Variants of a minibinder against a DUF2188 domain-containing protein

The target was a DUF2188 domain-containing protein from Actinomycetes.

Target sequence: MSESSTWWWRLEGPDGSEVQPEQRQEFPTRSDAESYVGEAYVELADAGVAAVTLFEDDRLVYGPMSLSAEA

Starting minibinder: SPITREGARLAFWIMIRLKQEAVGVPPESAMSPEEAREGERVAKRVFRERLGVDASYEELVRLFRESPELEKAFMAALIEIIKAQ

Folding the sequences together gives this model.
Amino acid sequence: MSESSTWWWRLEGPDGSEVQPEQRQEFPTRSDAESYVGEAYVELADAGVAAVTLFEDDRLVYGPMSLSAEA
Amino acid sequence: SPITREGARLAFWIMIRLKQEAVGVPPESAMSPEEAREGERVAKRVFRERLGVDASYEELVRLFRESPELEKAFMAALIEIIKAQ
């Protein structure tokens, strides 16, 4: 049985619409995804991301989690 | 003393854990016990000094479950602290 899952963050702008990166960052594990956002949350906020939601494939795991840095 | 970038990173991990616990997702931790202790210390300092919230970890889990505004206020404060460096 394959256990392969794709973990990723849905990125939302201040109006709640998805911010569309040219390529979605994808991770093989939940831990990798969480480590990424822990390193990048200030940069994401600076790029206009107002909230992030963690997904495993098409299952919402948790979120939206606010970054609240929108000016 | 000023909150360091590493301290803020650990406090952000504590916020993630609070959110996981508040919504009932099993927590996973990349933090050592020492890092978790430091992250909690910094997070509580931010809650107290920036938000006026003086609560235990368990009380913060309950508050996060009840108040999305608290999460937003914490994140805004944390990002502001980092950007001030």
């Amino acid at each position: 049985m394959s256990e392969s899952s794709t973990w990723w963050w849905r990125l939302e702008g201040p109006d709640g619409s998805e911010v569309q990166p040219e390529q979605r960052q994808e991770f093989p594990t939940r831990s990798d995804a969480e480590s990424y956002v822990g390193e990048a949350y200030v940069e994401l906020a600076d790029a206009g991301v107002a909230a992030v939601t963690l997904f495993e494939d098409d299952r919402l795991v948790y979120g939206p989690m606010s970054l609240s840095a929108e000016a | 003393s000023p909150i360091t970038r590493e301290g803020a990173r650990l406090a952000f991990w504590i916020m993630i854990r609070l959110k996981q616990e508040a919504v009932g997702v099993p927590p996973e931790s990349a933090m050592s016990p020492e890092e978790a202790r430091e992250g909690e210390r910094v997070a509580k300092r931010v809650f107290r000094e920036r938000l006026g919230v003086d609560a235990s970890y368990e009380e913060l889990v309950r508050l996060f479950r009840e108040s999305p505004e608290l999460e937003k206020a914490f994140m805004a404060a944390l990002i502001e602290i980092i950007k001030a460096q």

Nothing was measured in the laboratory, and all structures and effects on binding are a model's predictions.

The first round introduced Q20A/M75K into the starting design and was expected to reduce affinity greatly. Gln20, in the binder's first helix, had hydrogen-bonded to target Glu34 and rested on target Tyr62. Met75, in the fourth helix, had lain against the target's Tyr41, Ser66 and Leu67. The variant could not be placed reliably on the target. A charged lysine may have suited that largely nonpolar patch poorly, but this round did not separate the edits.

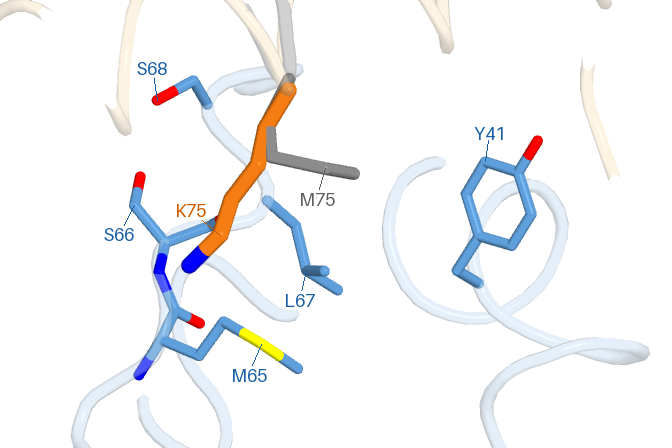
M75K laid onto the earlier pose, with the old side chain gray, the new one orange and target residues, including Tyr41, Ser66 and Leu67, blue. Only one of the repeated predictions is pictured each time, with dashes for its possible hydrogen bonds; the discussion ignores those that don't recur across predictions.

Round two, K72Y/L78Y in the fourth helix, was far inferior by the score. Binder Lys72 had leaned on target Ser66, while binder Leu78 had only grazed target Tyr41. No dependable binding arrangement emerged with the tyrosines, so crowding by the rings was only a possible explanation.

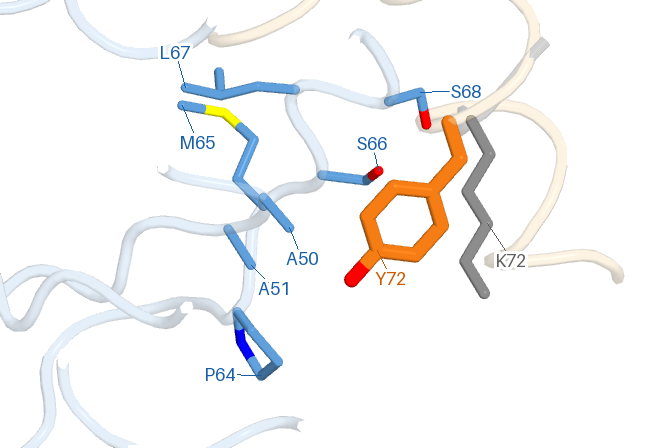
K72Y laid onto the earlier pose, near target Met65, Ser66 and Leu67.

A76S, in the same helix, left predicted affinity about unchanged in round three. The alanine had no lasting contact, and the serine merely brushed target Ala69. Binder Met75 lost its packing against target Ser66 at no evident net cost. The starting sequence remained the working design.

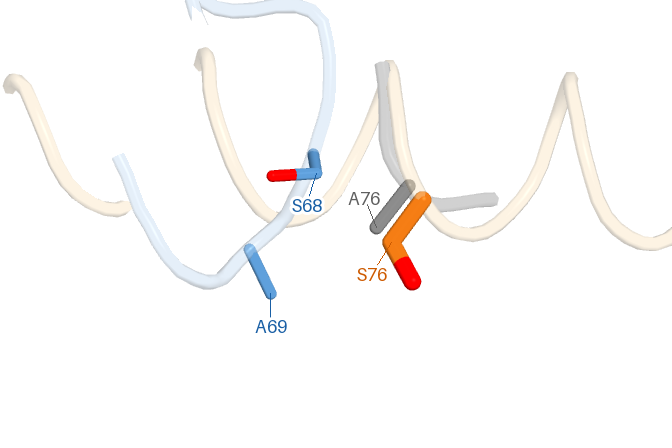
A76S beside target Ser68 and Ala69.

Round four paired W13L with M75H and was about level with the working design by the score. In the first helix, Trp13 had covered target Glu34 and Ser35, whereas leucine scarcely reached the surface. His75 exchanged the methionine's contacts for packing against target Met65 and a hydrogen bond to the backbone of target Ser66. The binder's Phe12 and Ile16 also picked up contacts, so gains may have offset losses.

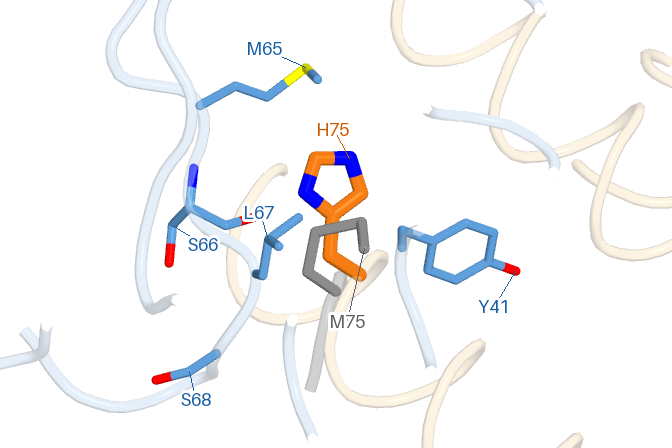
M75H among target Tyr41, Met65, Ser66 and Leu67.

In round five, M75W/I79W was predicted to bind far more weakly. Both original fourth-helix residues had rested against target Tyr41, and the variant had no trustworthy placement. Two indole rings a helical turn apart were plausibly too bulky for that surface.

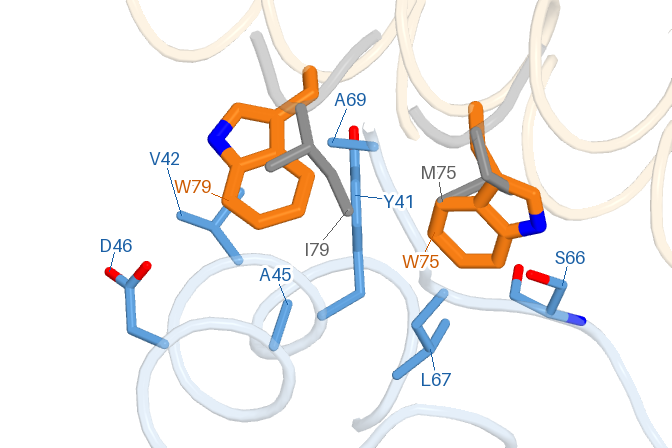
M75W/I79W near target Tyr41, Val42 and Leu67.

The sixth round, P26A/K72W, was inferior by the score. Pro26, in the loop after the first helix, had made a backbone hydrogen bond to target Arg30, which alanine hardly touched. Trp72 kept contact with target Ser66 and extended to target Ala69 and Glu70, while binder Val25 left target Val61. A loosened loop may have outweighed the added surface, though either edit could have been responsible.

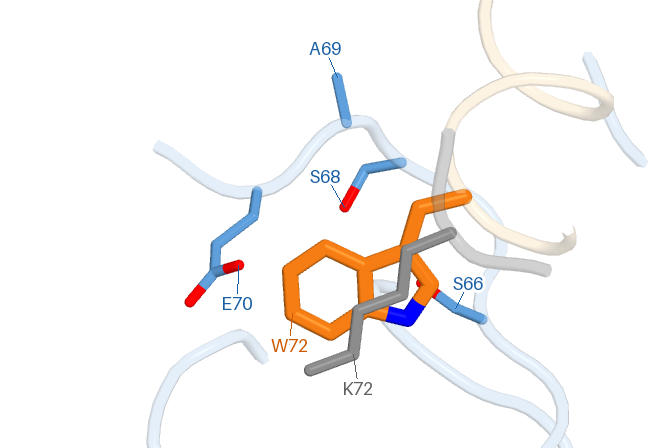
K72W beside target Ser66, Ala69 and Glu70.

Round seven made L78Y alone, which was expected to reduce affinity. The tyrosine packed against target Tyr41 more fully than leucine had, but binder Ile82, a turn further along, came away from target Val42. The larger ring may have disturbed its neighbours' fit. The decline was smaller than in round two, suggesting that K72Y had added to that loss.

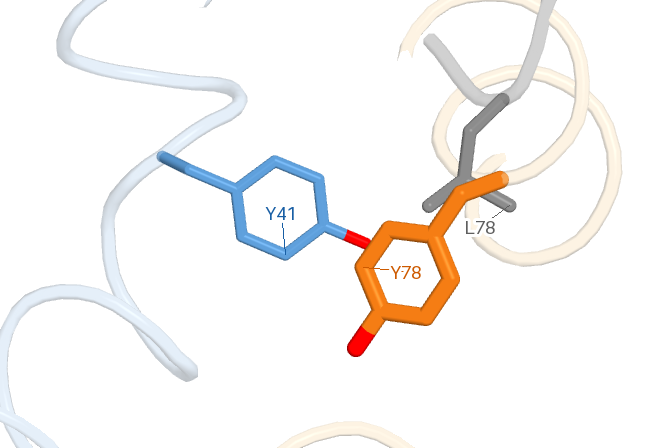
L78Y next to target Tyr41.

Round eight brought I16L/V23Q to the first helix, and the variant was predicted to bind far more tightly. Leu16 kept the isoleucine's contact with target Met65 and also reached target Glu34. Where Val23 had only skimmed target Tyr62, the longer Gln23 lay against the target's Tyr62 and Gly63 and hydrogen-bonded to the Gly63 backbone. Binder Gln20 gained a hydrogen bond to target Arg30 as well. Both edits replaced a β-branched residue with one generally better suited to a helix, and either or both may have helped. This variant became the working design.

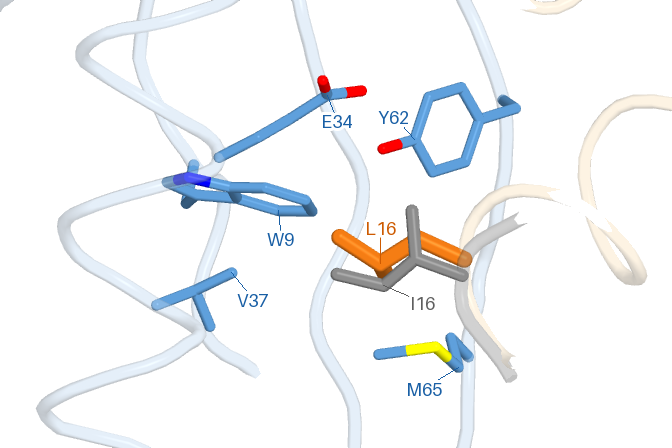
I16L among target Trp9, Glu34, Val37, Tyr62 and Met65.

The loop edit V25E made little difference to expected affinity in round nine. Valine had packed against target Val61, whereas glutamate sat at the fringe of target Val61 and Tyr62. That nonpolar contact apparently contributed little.

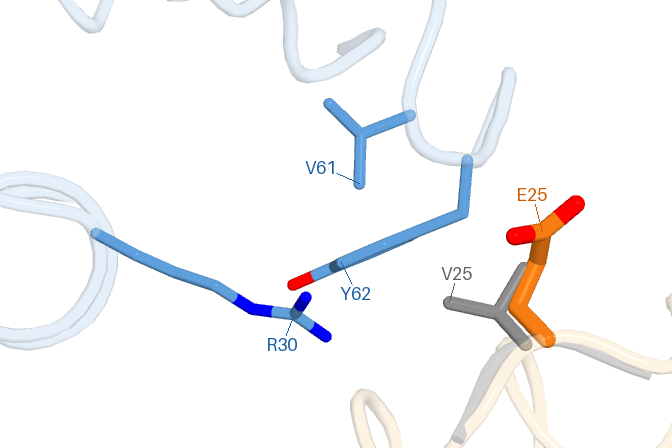
V25E near target Arg30, Val61 and Tyr62.

F12Y/E28Y, in round ten, was far inferior by the score. In the first helix, Tyr12 retained the phenylalanine's contacts with target Val37, Gly38, Tyr41 and Met65, and added hydrogen bonds to the target backbone at Glu34 and Gly38. In the loop, Tyr28 lay against target Arg30 and Ser31 without the glutamate's salt bridge to Arg30, and binder Gln20 lost its bond to that arginine. Burying a hydroxyl can cost more in lost hydration than its hydrogen bonds repay, which was one possible cause.

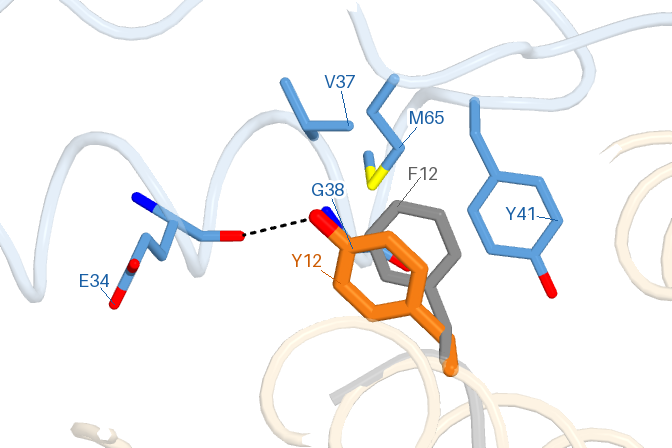
F12Y among target Glu34, Val37, Gly38, Tyr41 and Met65.

In round eleven, S56D was predicted to bind about as tightly as the working design. Neither residue at this loop position held any persistent contact with the target, consistent with the neutral result.

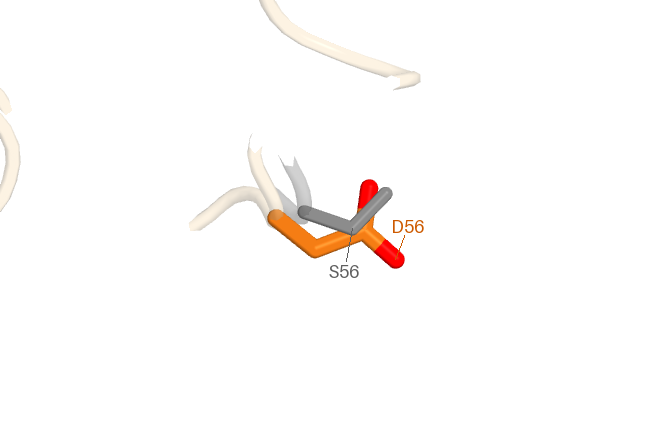
S56D, with no target residue close enough to be drawn.

Round twelve, P27Q, was also about even by the score. Proline and glutamine alike made only glancing contact with target Arg30, so this loop side chain seemed to matter little.

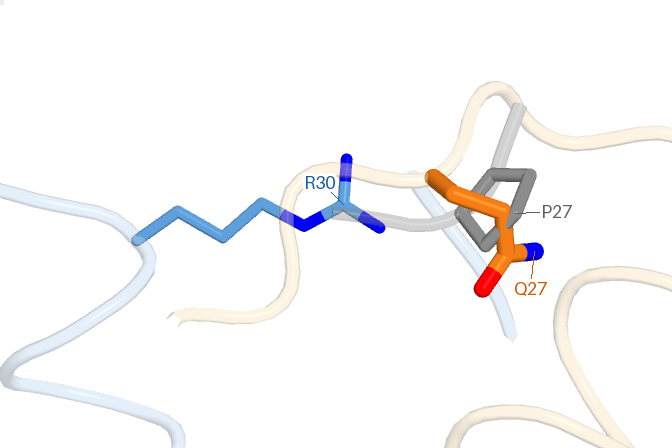
P27Q beside target Arg30.

In round thirteen, E28G was expected to enhance affinity. Glycine gave up the glutamate's packing and salt bridge with target Arg30, remaining just within reach of it and of target Glu34. Elsewhere, binder Gln20 gained a hydrogen bond to target Tyr62, binder Arg9 met target Gly38, and binder Phe12 traded target Met65 for Leu67. Exposed salt bridges are often worth little, and a more flexible loop may have let the first helix settle better. The edit was carried forward.

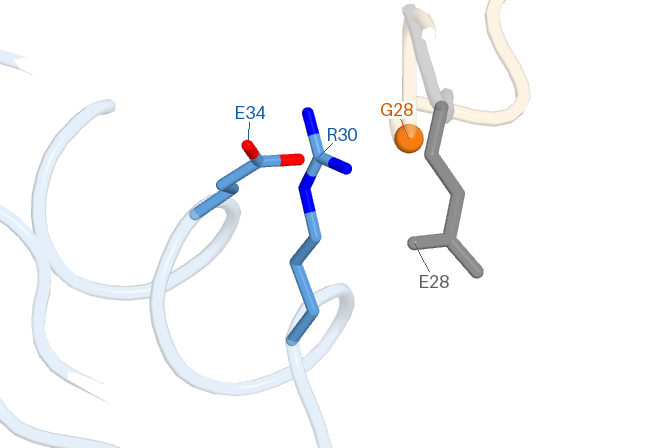
E28G near target Arg30 and Glu34.

Round fourteen combined L16V with Q20K, and the predicted binding was far weaker. Val16 touched target Tyr62 as well as Met65. Lys20 replaced the glutamine's hydrogen bonds to target Arg30, Glu34 and Tyr62 with a salt bridge to Glu34, but placed its positive charge near Arg30. That repulsion, the return of a β-branched residue at position 16, or both could have explained the loss.

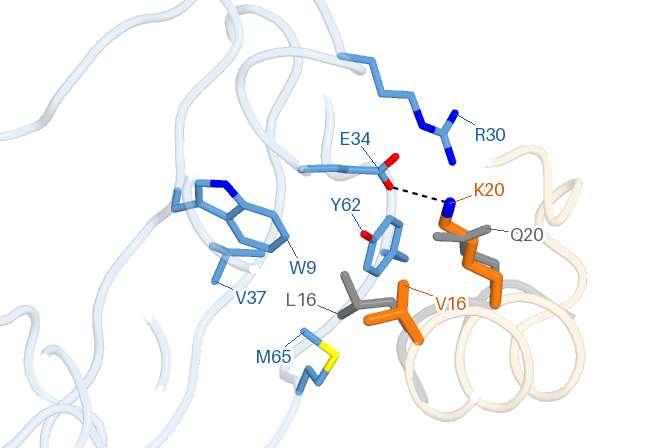
L16V/Q20K among target Arg30, Glu34, Tyr62 and Met65.

Q20A alone, in round fifteen, had no appreciable effect on predicted affinity. Alanine lost the glutamine's hydrogen bonds but stayed against target Tyr62, while binder Leu16 gained contact with target Glu34 and Tyr62. Those bonds thus appeared dispensable. This pointed to M75K as the likelier problem in round one, although the surrounding sequence had since changed.

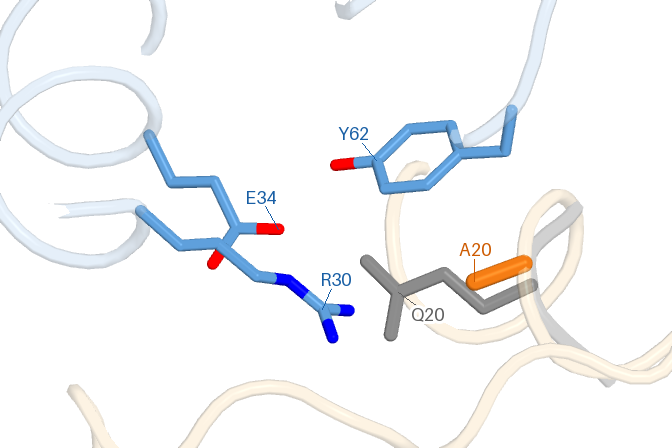
Q20A beside target Arg30, Glu34 and Tyr62.

Round sixteen restored a starting residue with L16I and was expected to reduce affinity sharply. Isoleucine still met target Met65 and added target Tyr62, yet the binder's Lys19 and Glu71 both lost their packing against that methionine, and binder Trp13 lost a hydrogen bond to the backbone of target Glu34. Because leucine and isoleucine are isomers, the result implicated shape: branching next to the backbone probably unsettled the surrounding contacts. That reading also fitted rounds eight and fourteen.

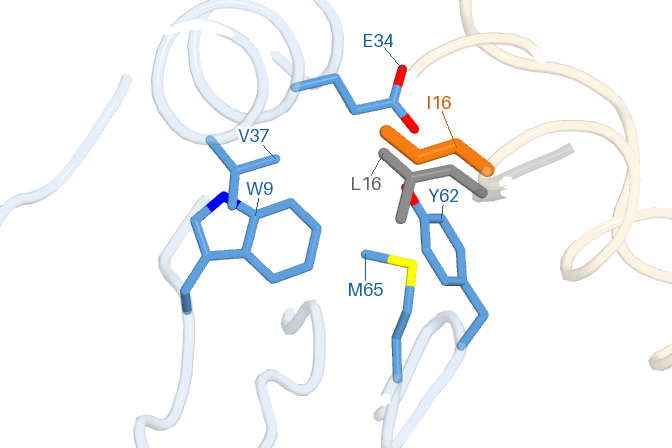
L16I among target Trp9, Glu34, Val37, Tyr62 and Met65.

In round seventeen, Q23L/K72F was far inferior by the score. Leucine could not reproduce the glutamine's hydrogen bond to the backbone of target Gly63 and made only faint contact there. Phe72 lay against target Ser66 and Ala71, whereas lysine had met target Ala69, and binder Glu71 lost a hydrogen bond to target Ser66. Either missing bond might have mattered.

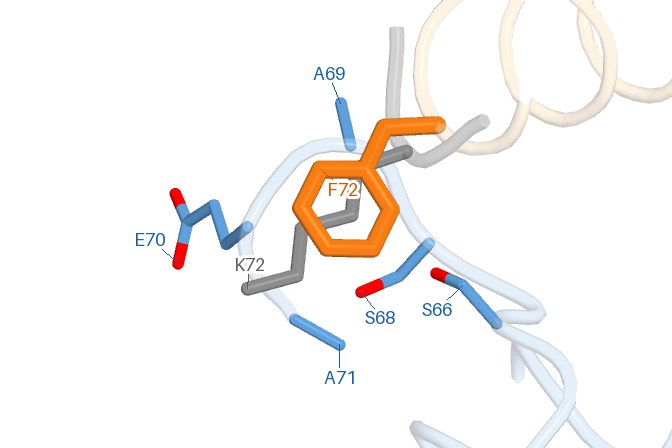
K72F near target Ser66, Ala69 and Ala71.

The W13L/Q20A variant of round eighteen was predicted to bind more tightly. Leu13 kept contact with target Glu34, giving up the tryptophan's hydrogen bond there and its packing against target Ser35. Ala20 stayed against target Tyr62, and binder Leu16 again spread onto target Glu34 and Tyr62. Since Q20A alone had been neutral, the gain seemed to require W13L, perhaps only in this combination. The added contacts matched those of round fifteen and so did not explain the difference. Both edits entered the working design.

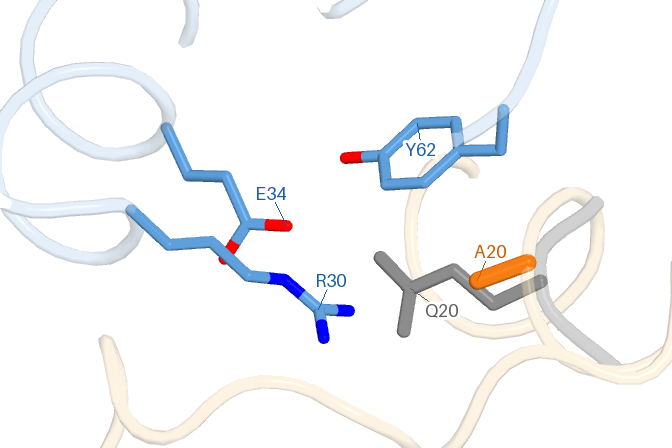
Q20A with target Arg30, Glu34 and Tyr62.

Round nineteen, I82A near the end of the fourth helix, left expected affinity much the same. Isoleucine had rested on target Val42, while alanine hardly reached target Tyr41 and Val42. This contact appeared expendable, so its loss alone probably did not account for round seven. The edit was not kept.

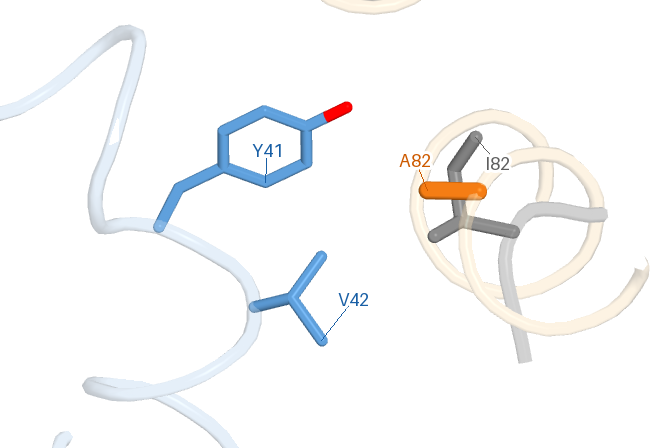
I82A beside target Tyr41 and Val42.

The best design overall came from round eighteen. It carried W13L/I16L/Q20A/V23Q/E28G, had a confidently modelled interface and was far superior to the start by the score.

Final sequence: SPITREGARLAFLIMLRLKAEAQGVPPGSAMSPEEAREGERVAKRVFRERLGVDASYEELVRLFRESPELEKAFMAALIEIIKAQ

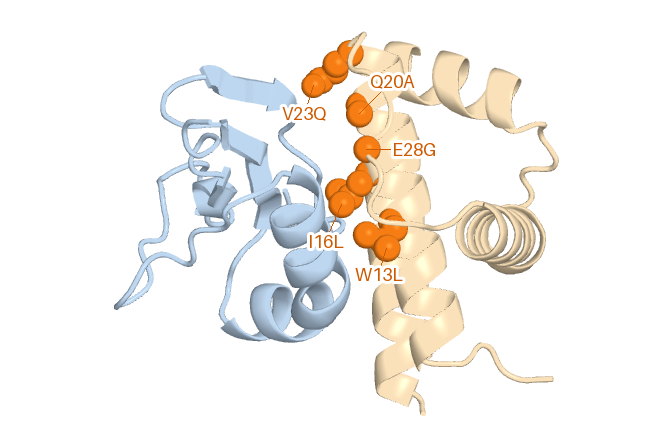
The final complex, with the target pale blue, the binder pale orange and the side chains that differ from the start as orange spheres.

The predictions favored a binder that laid nonpolar side chains from its first and fourth helices across the target's Glu34 to Val42 helix and its Tyr62 to Leu67 stretch. The clearest preference was for leucine at binder position 16, which finally touched target Trp9, Glu34, Tyr62 and Met65. Around it, the favored binder had Phe12 over target Val37, Gly38 and Tyr41, Met75 and Ile79 against that same tyrosine, and Gln23 bonded to the backbone of target Gly63, although these positions were varied only in pairs of edits. Glycine was preferred at binder position 28, as was leucine at 13 together with alanine at 20. Salt bridges from binder Arg9 and Lys83 to target Glu39 and Asp46, respectively, were present but untested, while binder positions 25, 27, 56, 76 and 82 tolerated the substitutions tried.

The predictions disfavored β-branching at binder position 16 and tyrosine at 78. With the weaker evidence of paired edits, they also argued against tyrosine at 12, lysine at 20 or 75, leucine at 23, aromatic rings at 72 and tryptophans at both 75 and 79. On this surface, they favored side chains of fitting shape over added bulk.